Editing a minibinder against a fungal cytidyltransferase-like protein

The target was a cytidyltransferase-like domain-containing protein from Agaricales.

Target sequence: MAFVDSSLLHASLSSLSVPHFLAPAVVQAAQRTRNQLLIILVAELFDPAHAVSHWNDVQQLLTFVYVQATKVAQDMGRLLMQIDVLLLAPHEPLPDAVVAPDLVFRVEDDSSPLPNLLASIPQDTLSRGPSPPLASVPAAPLPAPSPQPAPTRFPVVAIGGTFDHLHAGHKILLSMAARLTSRKLIVGVTDDALLTRKAHAAALESLSVRMANVRRFLAIFSPGLEADVVPINDVYGPTGWDADIQALVVSKETADGAVAIATHRAAHGLPALKTFTIDVISATETNLSDADANLLKQTKMSSTYIREWILANGK

Starting minibinder: DDDDDDDEELQALIKKFPPALQDLMQQALDNGGPAFLWYVDPDDFGEFDPEDWRRAMRILRRRQR

Here is the predicted structure of the unmutated complex.
């Protein structure tokens, strides 16, 4: 069999540096998977005690891994392949929502233990890239200071979007928002009424499907999190009245909304929001290498492109 | 006077967008300005001129309360 329907790649990391050594394994796993690829990354620094310490490092790591797999799916004409990346500490159990895959991929020279659920599943070992020199790899987790204040976890966080044809860009946003959240993540989903005249609207997912996909992803990524997924069709949504919200996650494209929300909340006696901005699509002002930045630019993480592809391919 | 010119220009721009977005933008004029952007992605409206969108958002930002 040239491909499997579903697969799981399990790998351990010793640092939050961009894991270039994993690229060959991620590429091979994506090439051999038809419908569902789950990538589990295990590191001490993914422990909830460290969850917010390295916001930018985690975002760059997730972006790199998603791009490696997504570019393969794109080049092979498999735009609908589900690619999910989980971040687990060594002591954290595999989420109950994870379905047993057809094949488990291991990485060459990675002796980290597999969860017991995976022990009976066929395994294959994939090659890796070169490790960085030993002198540049930490022997133990480093409490490296960030040049910016590390975000703290917040009991209630809000994020919004359309989330049509949930893709790697959405999953990075949701993953970063979930990691900021200790109890409840409010996910505002754009109501169908605002989505008339979208390009390729015949392939647009209904509101209920878009909401269900968000809930499903969060159940896998952060199973203990309360995912409060709600439709929004007014100017503020919950940000206009919910005093419990403590942080707002936006993309670069939606950051202007956060300023207006802050003004409204101050005027109405609501607590201020801490705003976190994610720039998933542009890496021009990040620490990415030239090669990584070029690959990101070639990788299409766009609902419009997915809808166009669906209509062109009769799906 | 400048407000009157912006209002006339904004109303002309708003008419180019989908009806539900027109209603939301009219509400935003009175309250919230570009607040709705926290969940609305302009790329979702690929059937209109991006310059019209940018100009409308610029006017809304100037009127922010």
């Amino acid at each position: 069999m040239a491909f499997v329907d579903s697969s799981l790649l399990h790998a351990s990391l010793s640092s939050l540096s961009v894991p270039h050594f994993l690229a060959p394994a991620v590429v091979q796993a994506a090439q051999r998977t038809r419908n569902q690829l789950l990538i589990i990354l295990v590191a001490e620094l993914f422990d909830p005690a460290h969850a917010v310490s390295h916001w930018n490092d985690v975002q760059q790591l997730l972006t790199f891994v998603y791009v490696q797999a997504t570019k393969v799916a794109q080049d092979m004409g498999r735009l609908l392949m589900q690619i999910d990346v989980l971040l687990l500490a060594p002591h954290e159990p595999l989420p109950d929502a994870v379905v047993a895959p057809d094949l488990v991929f291991r990485v060459e020279d990675d002796s980290s233990p597999l969860p017991n659920l995976l022990a009976s599943i066929p395994q294959d070992t994939l090659s890796r890239g070169p490790s960085p020199p030993l002198a540049s790899v930490p022997a133990a987790p480093l409490p490296a200071p960030s040049p910016q204040p590390a975000p703290t976890r917040f009991p209630v966080v809000a994020i919004g979007g359309t989330f049509d044809h949930l893709h790697a860009g959405h999953k990075i946003l949701l993953s970063m928002a979930a990691r900021l959240t200790s109890r409840k993540l409010i996910v505002g989903v754009t109501d169908d009424a605002l989505l008339t005249r979208k390009a390729h609207a015949a392939a647009l997912e209904s509101l209920s499907v878009r909401m269900a996909n968000v809930r499903r992803f969060l159940a896998i990524f952060s199973p203990g999190l309360e995912a409060d997924v709600v439709p929004i069709n007014d100017v503020y949504g919950p940000t206009g009245w919910d005093a419990d919200i403590q942080a707002l996650v936006v993309s670069k494209e939606t950051a202007d909304g956060a300023v207006a929300i802050a003004t409204h909340r101050a005027a109405h006696g609501l607590p201020a929001l801490k705003t976190f901005t994610i720039d998933v699509i542009s890496a021009t002002e990040t620490n990415l290498s030239d090669a990584d930045a070029n690959l990101l630019k070639q990788t299409k993480m766009s609902s419009t492109y997915i809808r166009e592809w669906i209509l062109a391919n009769g799906k | 006077d400048d407000d009157d010119d912006d209002d006339e220009e904004l109303q002309a721009l708003i008419k180019k967008f989908p009806p539900a977005l027109q209603d939301l933008m009219q509400q935003a004029l009175d309250n919230g300005g570009p607040a709705f952007l926290w969940y609305v992605d302009p790329d979702d409206f690929g059937e209109f001129d991006p310059e019209d969108w940018r100009r409308a958002m610029r006017i809304l930002r100037r009127r922010q309360r």

Every structure and every effect on binding described here came from computation, not from measurement.

The first trial changed the binder's Ala35 to Met, and the variant was expected to fall short of the starting design in binding the target. Ala35, in the third helix, had rested against the target's Tyr236 and Ala260. With methionine there, the binder could not be placed reliably. The longer side chain may have been hard to accommodate, and alanine stayed.

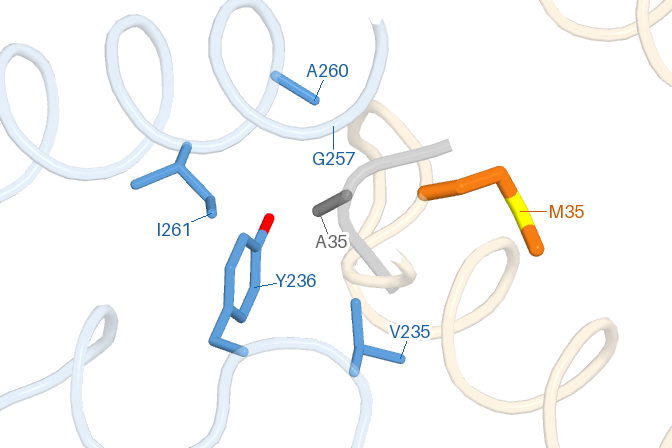
Ala35 to Met laid onto the earlier pose, with the old side chain gray, the new one orange and target residues, including Tyr236 and Ala260, blue. Here and below, any dashes link polar atoms that lie close in one sampled model; only those that persist from model to model count as bonds in the text.

In the second trial, Asp43 to Glu and Gly46 to Glu together raised predicted binding. Both sat in a binder loop, where Asp43 had only grazed the target's Thr304 and Gly46 had no steady partner. Glu43 made a backbone hydrogen bond to that threonine, and Glu46 lay against it. A firmer hold on Thr304 probably helped, though neither edit could be credited alone. Both were carried forward.

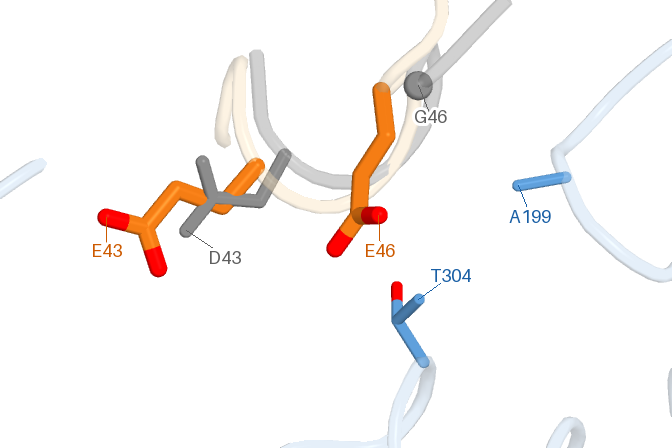
Asp43 to Glu and Gly46 to Glu, near the target's Ala199 and Thr304.

Upon the next edit, Tyr39 to Phe, the complex was predicted to form less readily. From the third helix, Tyr39 had hydrogen-bonded to the backbone of the target's Asp234. Phenylalanine still met the target's Gly160 and Ile232 but lacked the hydroxyl for that bond. A backbone hydrogen bond between the binder's Phe36 and the target's Val235 also disappeared. Either loss could have mattered, and the edit was dropped.

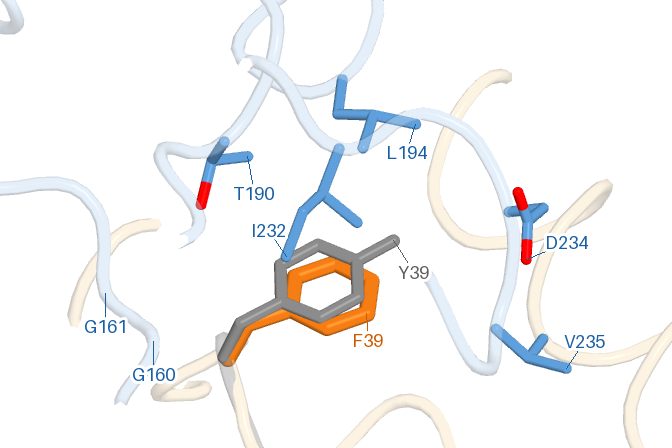
Tyr39 to Phe, among the target's Gly160, Ile232, Asp234 and Val235.

The Trp38 to Leu variant was expected to bind less tightly than the running best. Trp38 had reached from the third helix into a largely hydrophobic target pocket lined by Ile159, Pro238, Leu248 and Ile261, among others, and had hydrogen-bonded to the backbone of the target's Tyr236. The variant had no dependable pose. Leucine is smaller and has no side-chain hydrogen bond donor, so it probably made a poor anchor. Tryptophan was retained.

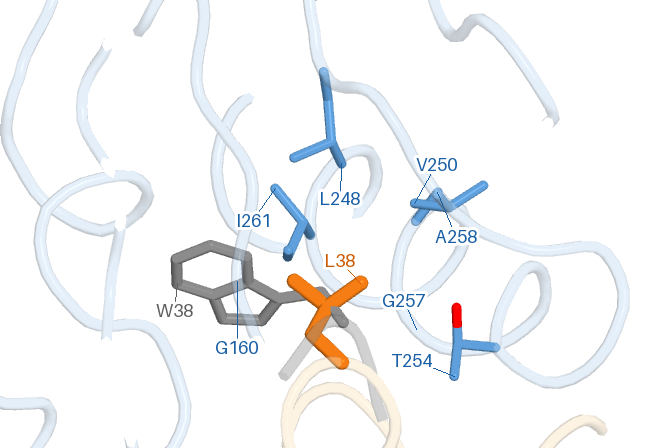
Trp38 to Leu, with the target's Gly160, Leu248, Val250 and Ile261.

In the model, Asn31 to Gln appeared to leave the binder better at binding the target. The local contacts did not explain why: this loop residue gave up a backbone hydrogen bond to the target's Tyr236 and merely brushed Val235 and Tyr236. The benefit may have arisen elsewhere, as the binder's Glu43 gained a hydrogen bond to the backbone of the target's Thr304 and its Asp44 reached the target's Leu195. Gln31 joined the running best.

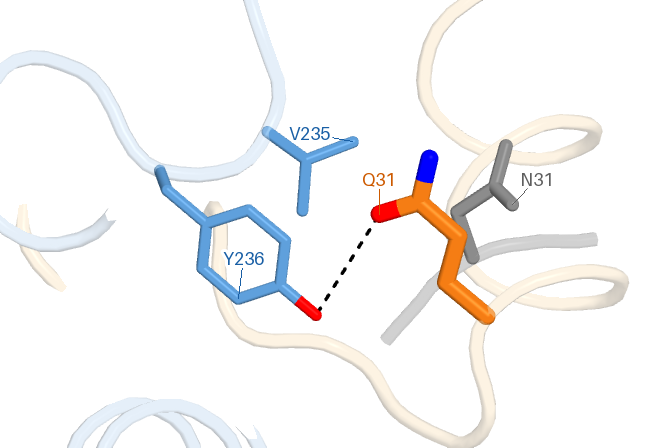
Asn31 to Gln, beside the target's Val235 and Tyr236.

Given Leu37 to Glu and Glu46 to Arg, the next variant was expected to roughly equal the running best in binding. In the third helix, Leu37 had leaned on the target's Thr254, whereas glutamate put a negative charge near the target's Asp256. In the loop, Arg46 lost glutamate's hydrogen bond to the target's Thr304. Gains elsewhere, including a backbone hydrogen bond from the binder's Gln31 to the target's Tyr236, may have compensated. Neither edit was kept.

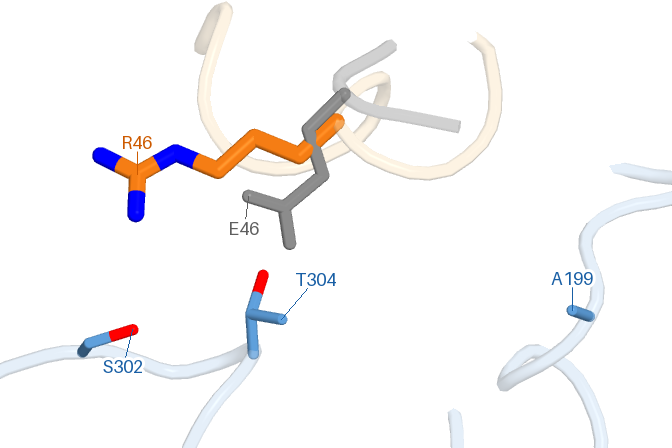
Glu46 to Arg, near the target's Ala199, Ser302 and Thr304.

The seventh trial paired Phe36 to Leu with Phe48 to His, which lowered predicted binding. Leu36, in the third helix, still touched the target's Val235 but lost the hydrogen bond between their backbones. In the loop, Phe48 had lain against the target's Arg197, while histidine found no lasting contact. The binder also shifted, so the cost could not be traced to either ring. Both phenylalanines stayed.

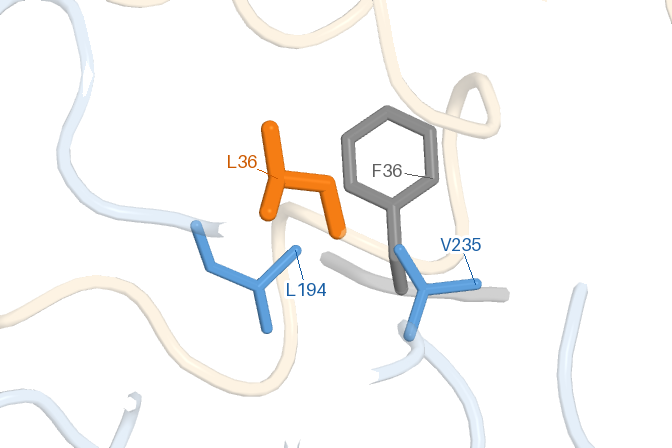
Phe36 to Leu, next to the target's Leu194 and Val235.

With Ala20 to Phe, the complex was predicted to form more readily. Ala20, in the second helix, had touched the target's Ala193 and Leu194. In a shifted pose, phenylalanine settled against the target's Leu195 and Lys198, whose hydrocarbon portions suit an aromatic ring. The target's Arg197 also gained a contact with the binder's Pro19 and a salt bridge with its Asp23. The ring and the repositioning probably both contributed, and the edit was carried forward.

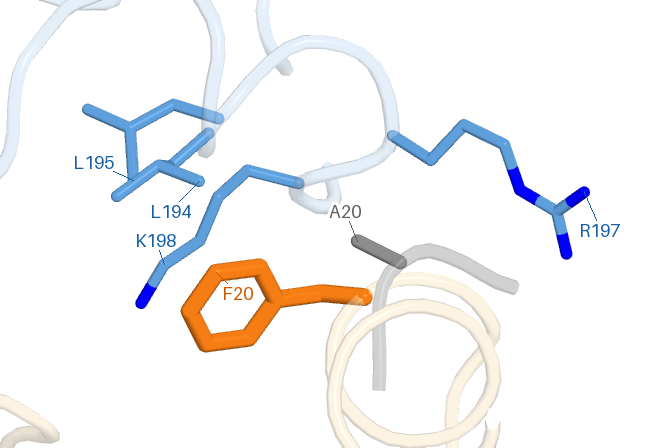
Ala20 to Phe, with the old binder laid onto the new pose, near the target's Leu195, Arg197 and Lys198.

The variant combining Pro19 to Ala and Glu43 to Arg was expected to bind far less tightly than the running best. Ala19, in the second helix, preserved the contact with the target's Arg197. The loop changed more: Glu43 had hydrogen-bonded to the target's His167 and the backbone of Ser303 and Thr304, while arginine instead formed a salt bridge with the target's Glu253, and the pose moved. Losing a carboxylate that could accept those bonds seemed the likelier cause, though it was not tested alone. Both edits were discarded.

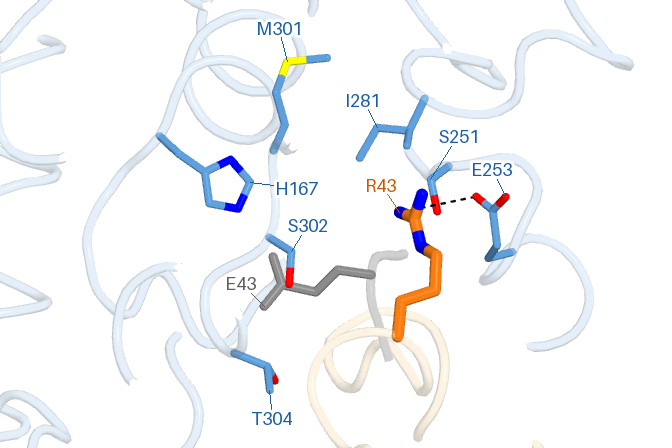
Glu43 to Arg, among the target's His167, Glu253, Ser302 and Thr304.

In the model, Gln27 to Lys appeared to leave the binder no better or worse at binding. Both side chains only skimmed the target's Leu194 from the second helix, so the new charge apparently had little to work with. The running best was unchanged.

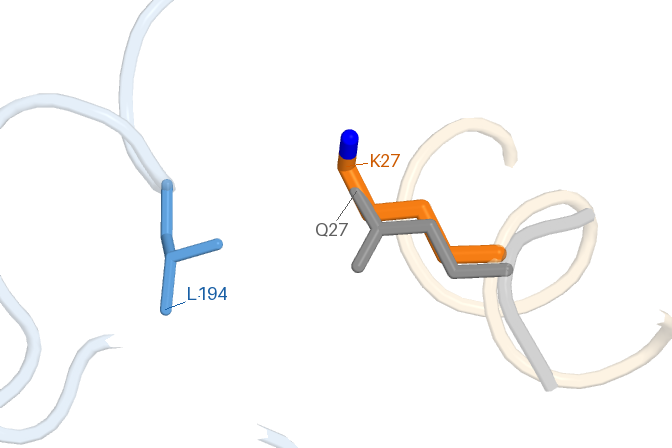
Gln27 to Lys, beside the target's Leu194.

Given Gln27 to Met and Phe45 to Val, the variant was expected to surpass the running best in binding. Unlike glutamine or lysine, Met27 nestled against the target's Leu194, Asp234 and Val235. In the loop, the smaller Val45 kept contact with the target's Glu253 but let go of Thr254. A flexible, nonpolar side chain plausibly suited the patch around the target's leucine and valine, although neither edit was isolated. Both entered the running best.

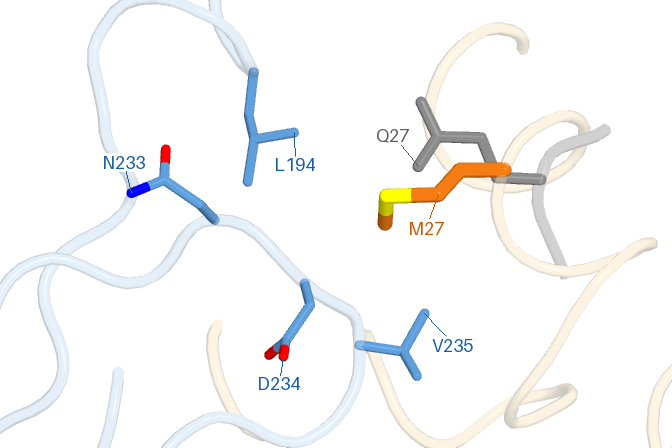
Gln27 to Met, with the target's Leu194, Asp234 and Val235.

In the twelfth trial, Ala35 to Phe and Asp41 to Glu sharply lowered predicted binding. Ala35 had fitted against the target's Val235 and Tyr236, but phenylalanine left both and scarcely reached Gly257. In the loop, Glu41 preserved aspartate's hydrogen bonds to the target's His170 and Thr162 backbone and added one to the Phe163 backbone. Together with the earlier methionine result, this suggested trouble with bulk at binder position 35, without clearing Glu41. The pair was dropped.

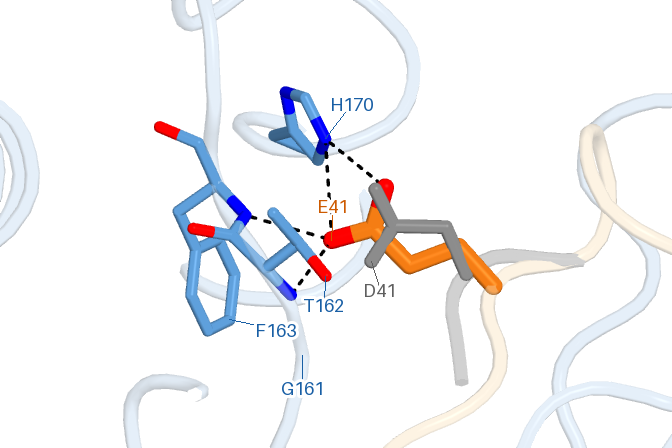
Asp41 to Glu, near the target's Thr162, Phe163 and His170.

When Tyr39 to Phe was tried again, on the newer running best, the complex was predicted to form about as readily. The hydrogen bond to the target's Asp234 vanished again, but this time the residue kept its contact with the target's Leu194 and gained a backbone hydrogen bond to Thr190. The hydroxyl's value therefore seemed to depend on the surrounding interface. Tyrosine remained in place.

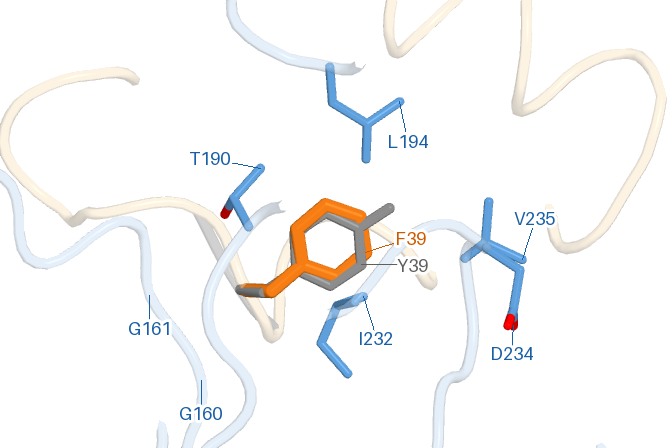
Tyr39 to Phe, among the target's Thr190, Leu194, Ile232 and Asp234.

The variant with Pro34 to Ala and Gln64 to Asp was expected to bind less tightly than the running best. In the third helix, Ala34 held on to the target's Asp256 but lost proline's contact with Ala260. Near the binder's C-terminus, Gln64 had hydrogen-bonded to the target's Tyr236 and Ala260 backbone, and the shorter aspartate made neither bond. Both edits thinned the contacts around the same target helix, so either could have been responsible. Neither was kept.

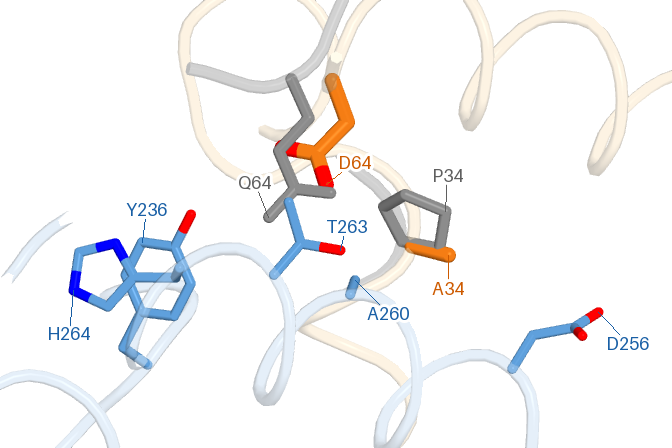
Gln64 to Asp and Pro34 to Ala, with the target's Tyr236, Asp256, Ala260 and Thr263.

In the model, Asp23 to Glu with Ala35 to Arg appeared to leave the binder far worse at binding. Glu23 kept the negative charge but lost the salt bridge to the target's Arg197. Arg35 gained contacts, including a hydrogen bond to the target's His264, yet left Val235, while the binder's Leu24 and Met27 came away from the target's Leu194. The loosening of the second helix may have outweighed arginine's gains, though the two edits could not be separated. Both were set aside.

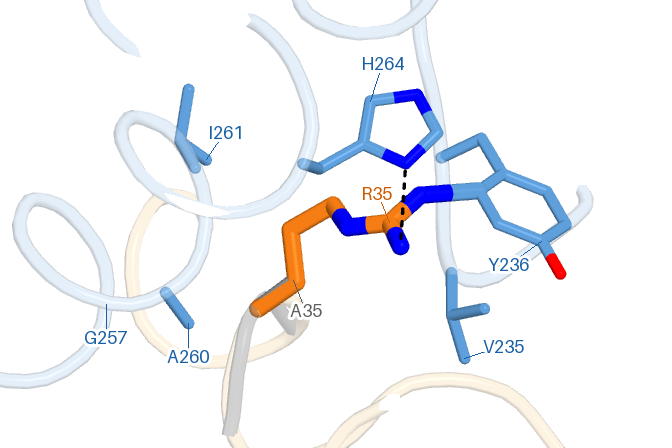
Ala35 to Arg, near the target's Val235, Tyr236, Ala260 and His264.

The best design overall came from the eleventh trial and carried Ala20 to Phe, Gln27 to Met, Asn31 to Gln, Asp43 to Glu, Phe45 to Val and Gly46 to Glu. It was predicted to bind far better than the starting design, and its interface was modelled with confidence.

Final sequence: DDDDDDDEELQALIKKFPPFLQDLMQMALDQGGPAFLWYVDPEDVEEFDPEDWRRAMRILRRRQR

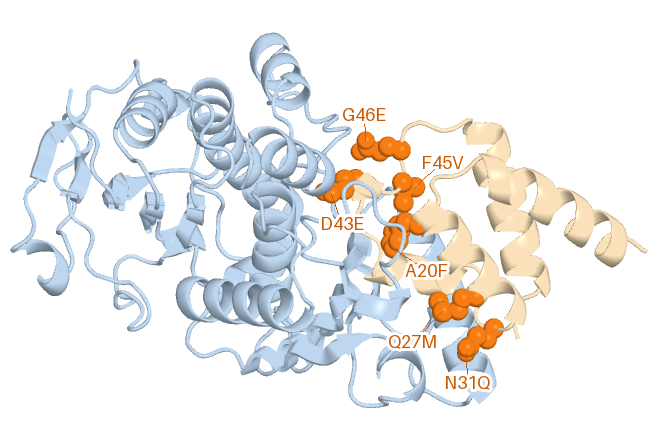
The whole final complex, with the target pale blue, the binder pale orange and the side chains that differ from the start as orange spheres.

Against this target, the predictions favored a binder anchored by its third helix, with Trp38 in the hydrophobic pocket and an aromatic ring at position 39, where tyrosine was the safer choice. On the second helix, they favored nonpolar side chains at positions 20 and 27, facing the target's Leu195, Leu194 and Val235, with Asp23 paired to the target's Arg197. In the binder's loops, the best design had glutamine at 31 and 64 and acidic residues at 41, 43 and 44, which met the target's His170, His167 and Lys198, respectively.

The predictions argued against shrinking the binder's Trp38 or enlarging its Ala35, since every variant with a bigger residue at 35 fared worse. Paired edits gave less certain warnings against reversing the charge at binder position 43, lengthening Asp23, replacing Phe36 and Phe48, or trimming Pro34 and Gln64.